# Substitutions in a minibinder against a response regulatory domain-containing protein

The target is a response regulatory domain-containing protein.

Target sequence: MISIPDLRVILIDDNEVDLLLHEKLIAIQQISRTILAFNNANKALEFLSSNITLPRIPPTIILLDIQMPEMDGFEFLEAFDSYPAKIKSQCHVIMVSSSLDYSDISRTYANPMVVKLLKKPLLAKELTTAVADIFRDFS

Starting binder sequence: SREEEIRELVEDFRRMFERHPDNARELFERIRESLLQLFELLVGEEGGEEAFRRFEEEVYREYFDR

Predicted complex (target, then binder):
Amino acid sequence: MISIPDLRVILIDDNEVDLLLHEKLIAIQQISRTILAFNNANKALEFLSSNITLPRIPPTIILLDIQMPEMDGFEFLEAFDSYPAKIKSQCHVIMVSSSLDYSDISRTYANPMVVKLLKKPLLAKELTTAVADIFRDFS
Amino acid sequence: SREEEIRELVEDFRRMFERHPDNARELFERIRESLLQLFELLVGEEGGEEAFRRFEEEVYREYFDR
Repeated sequence: MISIPDLRVILIDDNEVDLLLHEKLIAIQQISRTILAFNNANKALEFLSSNITLPRIPPTIILLDIQMPEMDGFEFLEAFDSYPAKIKSQCHVIMVSSSLDYSDISRTYANPMVVKLLKKPLLAKELTTAVADIFRDFS
Repeated sequence: SREEEIRELVEDFRRMFERHPDNARELFERIRESLLQLFELLVGEEGGEEAFRRFEEEVYREYFDR
């Protein structure tokens, strides 16, 4: 596993149970020491917009659920696409879904910020492989 | 330590079930395999199954028995 010391992981998922499961999976696998959980996509966008004031934005993985009330994962991506490059260039999106239908797969990979689509329940090997693939070019 | 991490895992999910007492059984059954994965990652396959079984017995006694 490539070690990125200040990597942060942002979890966006309306399901409280899934948030806890994913948080524990990331911590136990030692993927990141900074895990931020949001049960609402708008709250995550507000947090990310505030990052513009940081002198340096840490490398960030966003684990983004597709099916959420109010703002789903694709609507999150549309809103985030308008964000400053300073913020977006540090963010890598892994989308997660309970089901993998063709239209969700097609929409997922149409967005260049999305690196991977994973099916719930998340398996440790699939998650660590996806994370390692994101940062392979930096080592 | 692994033992401390197991205790934290158990406590966090116990608190989550306490917040949802009316459907704790349904929640537990839905995430059974994911929970087992976490236990096995912490302490290995055989030890993880034993730790999970102990947690399962505790949850059934506390939230599923009437």

All structures and effects on binding described here come from computed models of the complex, not from measurements.

## Lysine in place of Leu9, alanine in place of Leu35, glutamine in place of Leu38

Problem: The starting binder is the first template. Its Leu9 rests on the target's Lys24, Leu35 grazes Leu21, and Leu38 lies against Lys24, Leu25 and Ile28. What follows from replacing all three?

Solution: The variant is predicted to be severely damaging and is dropped. No reliable binding pose emerges. Polar side chains probably suit this largely hydrophobic helix face poorly, though no single substitution can be blamed.

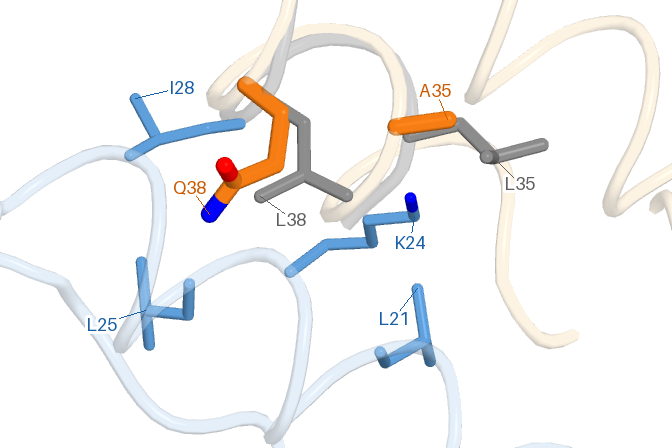
Gln38 and Ala35, overlaid on the template's pose near the target's Leu21, Lys24, Leu25 and Ile28, with old side chains gray, new ones orange and target residues blue. Each close-up shows one of several predicted models, with close polar atoms joined by dashes; the text goes by what most predictions agree on, which may be fewer bonds.

## Glutamine in place of Leu9, glutamate in place of Gln37, valine in place of Leu41

Problem: Leu9 touches the target's Lys24, and Leu41 meets its Gln29 and Ala124. Gln37 hydrogen-bonds to the target backbone at Leu122 and Ala124. How does this variant fare?

Solution: The modelled interaction gets much weaker, so the template stays. Gln9 contacts the target's Lys24 and Ile28, Glu37 bonds to the backbone of Ala124 and Lys125, and Val41 only brushes Gln29. Lost hydrophobic bulk at positions 9 and 41 is a plausible cause.

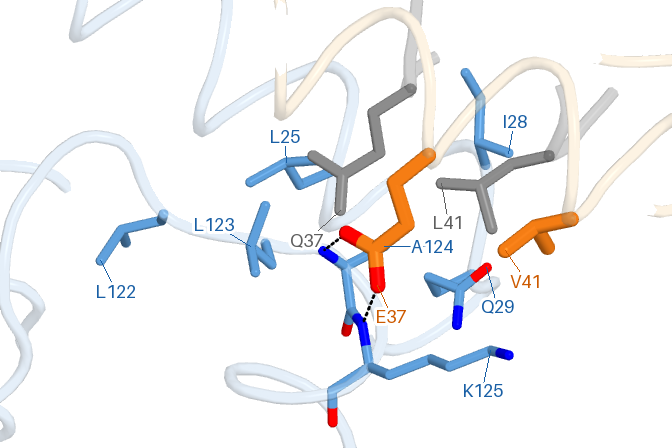
Glu37 and Val41 near the target's Ile28, Gln29 and Leu122 to Lys125.

## Tyrosine in place of Phe13, valine in place of Met16, arginine in place of Leu27

Problem: Phe13 covers the target's Leu20 and Leu21, Met16 covers Val17 and Leu20, and Leu27 skims Val17. What do these substitutions do?

Solution: They are expected to reduce affinity and are not kept. Tyr13 gains hydrogen bonds to the target backbone and Arg27 gains one to Asn15, but Val16 no longer reaches Leu20. The new bonds may not repay the lost packing and a charge placed beside the target's Val17.

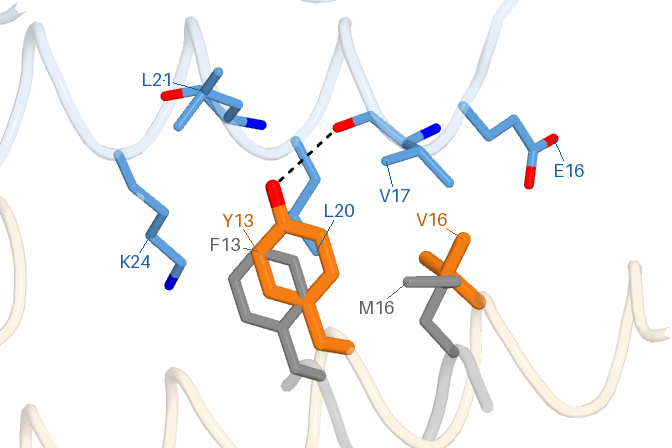
Tyr13 and Val16 with the target's Glu16, Val17, Leu20 and Leu21.

## Tyrosine in place of Arg30, glutamate in place of Gln37

Problem: On the binder's second helix, Arg30 hardly reaches the target's Asn15 and Val17, while Gln37 bonds to the backbone of its Leu122 and Ala124. What happens when both change?

Solution: This pair is predicted to stabilize the complex, and the variant becomes the template. Tyr30 lies against the target's Val17, Asp18, Lys120 and Pro121 and hydrogen-bonds to Asp18. Glu37 retains the bond to Ala124. The ring, filling an underused site, is the likelier contributor, although neither substitution is tested alone.

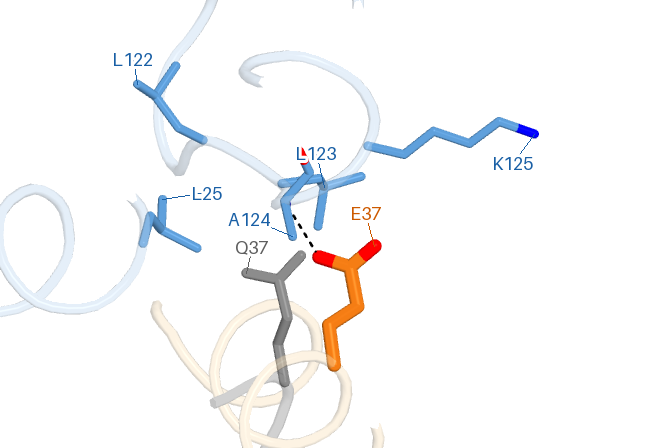
Glu37 beside the target's Leu122, Leu123, Ala124 and Lys125.

## Isoleucine in place of Leu27, isoleucine in place of Leu41, alanine in place of Val59

Problem: Leu27 now sits on the target's Val17, and Leu41 on its Ile28 and Gln29. Val59, in the third helix, has no lasting target contact. Do such conservative substitutions matter?

Solution: They are expected to enhance affinity, and all three pass into the new template. Both isoleucines keep the leucines' partners, and Ala59 stays off the interface. Elsewhere, the binder's Arg2 gains a hydrogen bond to the target's Ile28 backbone, and its His20 settles against the target's Glu16. A subtle change in seating is possible, but the contacts give no clear explanation.

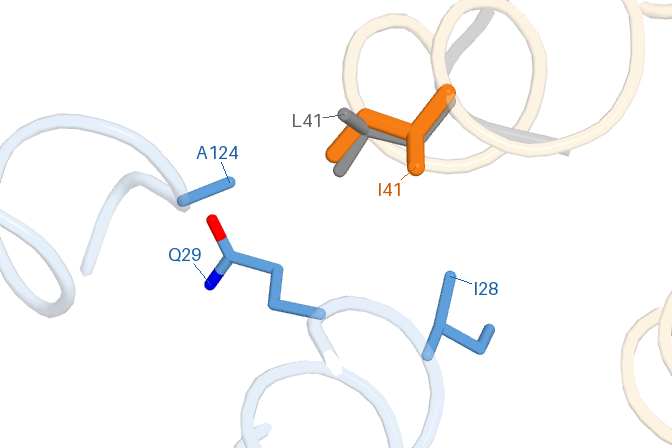
Ile41 near the target's Ile28, Gln29 and Ala124.

## Arginine in place of Glu8, tyrosine in place of Phe13, isoleucine in place of Glu33

Problem: Glu8 grazes the target's Lys24, Phe13 covers Leu20 and Leu21, and Glu33 leans on Leu123. What is the combined effect?

Solution: The substitutions are predicted to be tolerated, without displacing the template. Arg8 and Ile33 touch the target only lightly, and Tyr13 still covers its Leu20. This hints that the earlier Tyr13 variant suffers more from Val16 or Arg27.

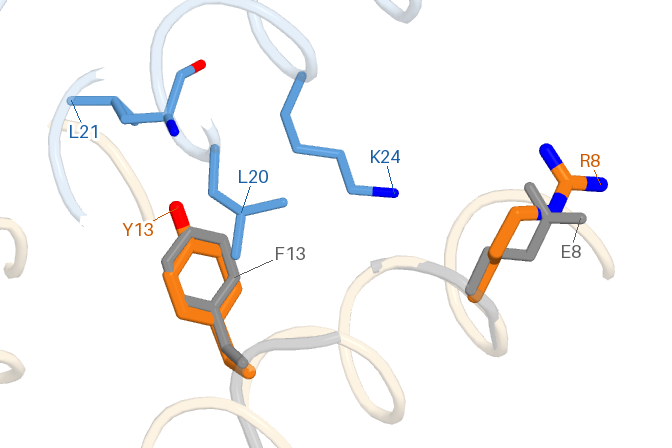
Tyr13 and Arg8 with the target's Leu20, Leu21 and Lys24.

## Alanine in place of Leu9, leucine in place of Phe13, valine in place of Ile41

Problem: Leu9 contacts the target's Lys24 and Ile28, Phe13 its Leu20 and Leu21, and Ile41 its Ile28 and Gln29. How do smaller hydrophobic residues compare?

Solution: The modelled interaction gets weaker, and the variant is set aside. Ala9 and Leu13 scarcely reach the target, while Val41 keeps only Ile28. Nonpolar character alone seems insufficient, since the side chains must also span the gap to the target helix.

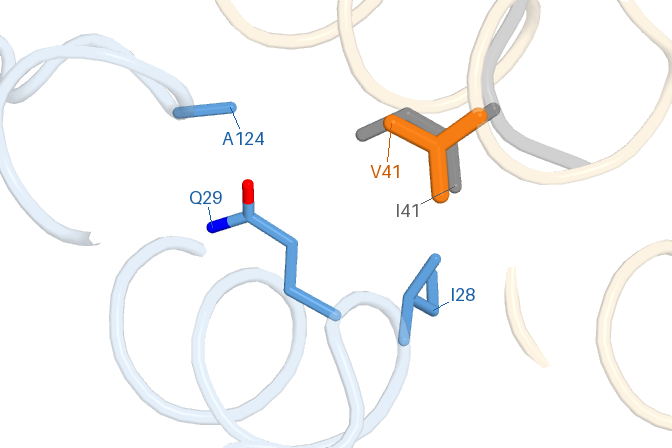
Val41 near the target's Ile28, Gln29 and Ala124.

## Glutamine in place of Arg2, phenylalanine in place of Arg19, glycine in place of Tyr30

Problem: Arg2 bonds to the target's Ile28 backbone, Arg19 forms a salt bridge with its Glu16, and Tyr30 spans Val17, Asp18, Lys120 and Pro121. Where does this variant land?

Solution: It is predicted to destabilize the complex and is not adopted. Gln2 and Phe19 make no steady contact, and Gly30 merely skims the target's Pro121. Losing the ring probably costs most, and glycine may also loosen the helix.

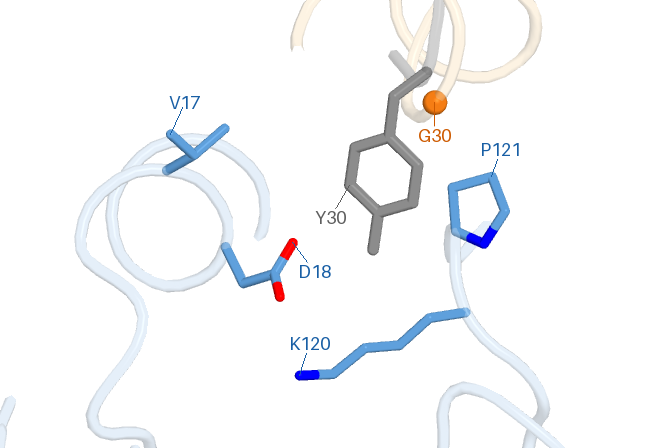
Gly30 facing the target's Val17, Asp18, Lys120 and Pro121.

## Aspartate in place of Glu11, tryptophan in place of Phe13, valine in place of Ile31

Problem: Glu11 has no regular partner, Phe13 rests on the target's Leu20 and Leu21, and Ile31 brushes Val17 and Leu21. How does the complex respond?

Solution: Predicted affinity is essentially unchanged, so the template stands. Trp13 additionally reaches the target's Val17, while Asp11 and Val31 behave like their predecessors. Position 13 appears to have room for a larger aromatic ring, with no evident reward.

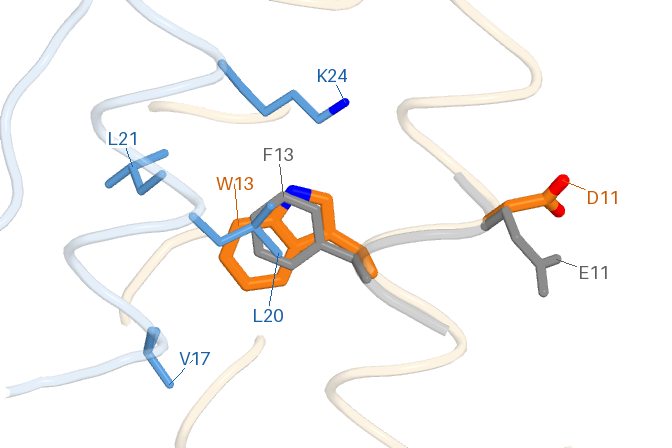
Trp13 and Asp11 with the target's Val17, Leu20, Leu21 and Lys24.

## Alanine in place of Glu33, proline in place of Ser34, methionine in place of Val43

Problem: Glu33 leans on the target's Leu123. Ser34 touches its Leu21 and bonds to the Leu122 backbone, while Val43 is off the interface. What comes of this trio?

Solution: The modelled interaction holds about level, and the template is retained. Pro34 loses the hydrogen bond but nestles against the target's Leu21, Pro121 and Leu123. That packing may offset the lost bond and proline's usual strain on a helix. Ala33 and Met43 make little or no contact.

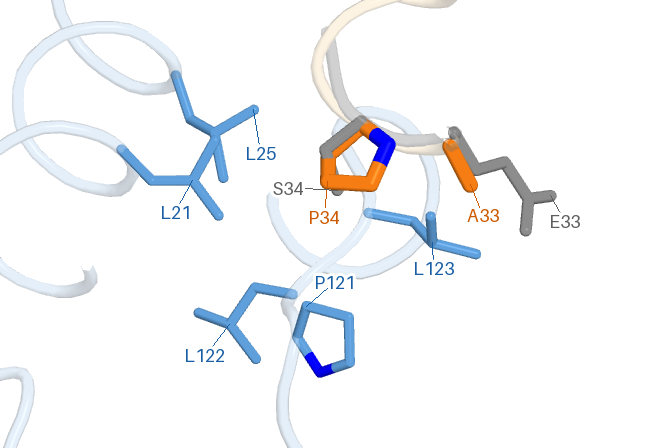
Pro34 and Ala33 beside the target's Leu21 and Pro121 to Leu123.

## Serine in place of Arg2, serine in place of Arg19, lysine in place of Glu37

Problem: Arg2 bonds to the target's Ile28 backbone, Arg19 pairs with its Glu16, and Glu37 engages Leu123 and Ala124. What does altering these charged residues do?

Solution: The variant is predicted to be tolerated, though it is not carried forward. None of the new residues holds a steady target contact. These polar interactions may be dispensable because water competes for them, which would also point to Gly30 as the main liability in the earlier variant lacking both arginines.

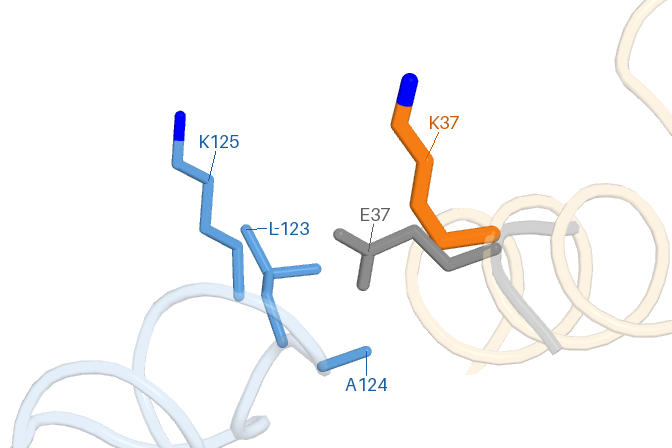
Lys37 near the target's Leu123, Ala124 and Lys125.

## Phenylalanine in place of Arg2, tyrosine in place of Glu37

Problem: Arg2 and Glu37 hydrogen-bond to the target backbone, at Ile28 and Ala124 respectively. How do aromatic rings perform here?

Solution: They are expected to reduce affinity, leaving the template in place. Phe2 finds no partner, and Tyr37 lies on the target's Ala124 and Lys125 without the hydrogen bond. Since the previous variant loses both bonds harmlessly, ring bulk may be responsible, but the contacts do not settle it.

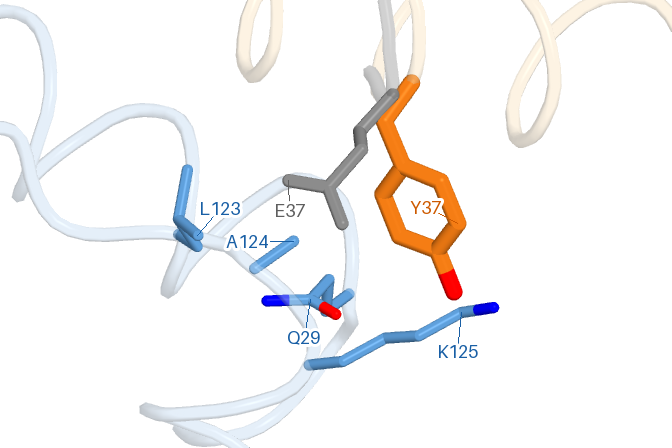
Tyr37 near the target's Gln29, Leu123, Ala124 and Lys125.

## Glutamate in place of Met16, proline in place of Arg19, glutamine in place of Glu33

Problem: Met16 covers the target's Glu16, Val17 and Leu20, Arg19 pairs with that same glutamate, and Glu33 touches Leu123. What is the outcome?

Solution: The combination is predicted to destabilize the complex greatly and is discarded. The binder's new Glu16 sits close to the target's Glu16, which also loses its links to binder positions 19 and 20. Gln33 still touches the target's Leu123. Charge repulsion is a likely cause, perhaps compounded by proline distorting the first helix.

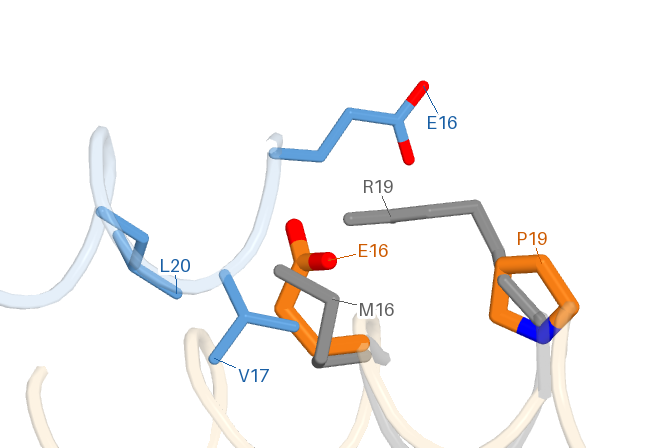
The binder's Glu16 and Pro19 facing the target's Glu16, Val17 and Leu20.

## Methionine in place of Glu5, valine in place of Leu42

Problem: Glu5 skims the target's Ala27 and Ile28, and Leu42 rests on Ile28. Does this pair shift anything?

Solution: Little change in affinity is expected, and the template remains. Met5 makes no lasting contact, while Val42 still reaches the target's Ile28, suggesting that a shorter hydrophobic side chain suffices there.

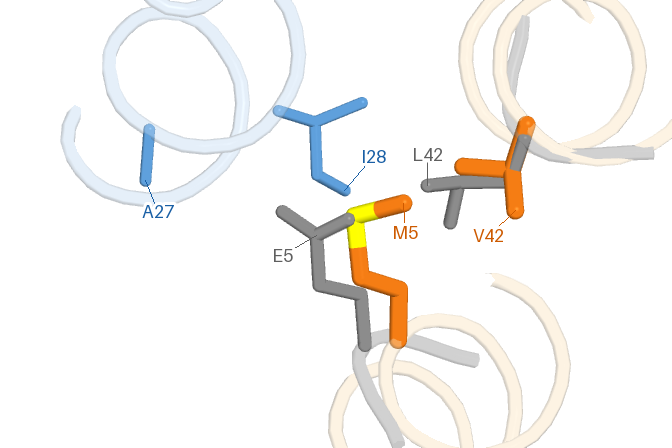
Val42 and Met5 near the target's Ala27 and Ile28.

## Alanine in place of Glu5, aspartate in place of Glu8

Problem: In the first helix, Glu5 lightly touches the target's Ala27 and Ile28, and Glu8 its Lys24. What does shortening both do?

Solution: The predicted effect is neutral, so neither substitution is kept. Ala5 loses touch with the target, and Asp8 still grazes its Lys24. Both positions seem too peripheral to matter much.

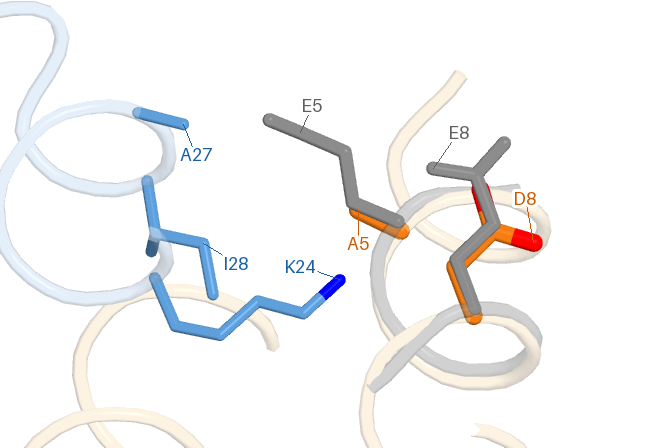
Ala5 and Asp8 near the target's Lys24, Ala27 and Ile28.

## Lysine in place of Arg19, proline in place of Ser34

Problem: Arg19 forms a salt bridge with the target's Glu16, and Ser34 contacts its Leu21 and the Leu122 backbone. How does this variant compare?

Solution: The modelled interaction is about as strong as before, and the template is unchanged. Lys19 preserves the salt bridge, and Pro34 again trades a hydrogen bond for packing on the target's Pro121 and Leu123, apparently an even exchange.

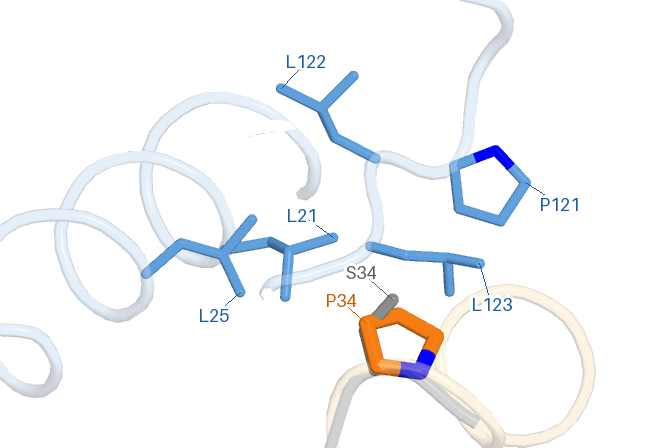
Pro34 beside the target's Leu21 and Pro121 to Leu123.

## What this target wants from a binder

The best design overall carries Ile27, Tyr30, Glu37, Ile41 and Ala59. It has a confidently modelled interface and is expected to bind more tightly than the starting binder.

Final binder sequence: SREEEIRELVEDFRRMFERHPDNAREIFEYIRESLLELFEILVGEEGGEEAFRRFEEEAYREYFDR

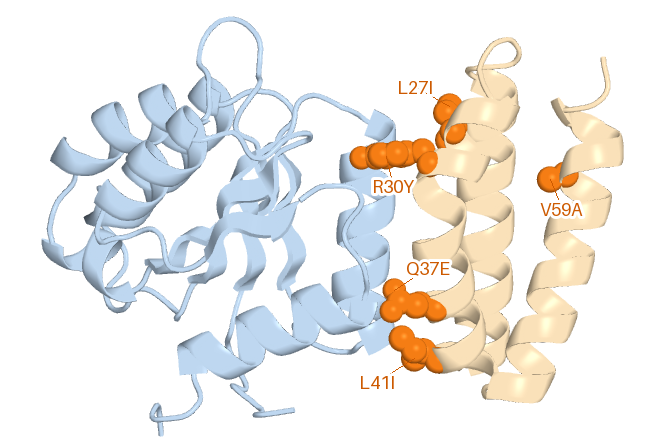
The final complex, with the target pale blue, the binder pale orange and side chains that differ from the start as orange spheres.

The predictions favor broad hydrophobic cover of the target helix from Val17 to Ile28. On the binder, that means sizeable nonpolar side chains at positions 9, 16, 27, 38 and 41, an aromatic ring at 13, and leucine or valine at 42. They also favor tyrosine at 30, linking the target's Val17 and Asp18 to its Lys120 and Pro121 loop. The binder's Asp12 pairs with the target's Lys24 in both the starting and final models, but is never varied.

Binder positions 5, 8 and 33 look permissive, 34 accepts serine or proline, and the polar contacts at 2, 19 and 37 appear optional. Because substitutions come in groups, each assignment is an inference. The models argue against jointly shrinking the main hydrophobic residues or making them polar, removing the ring at 30, pairing aromatics at 2 and 37, and placing a negative charge next to the target's Glu16.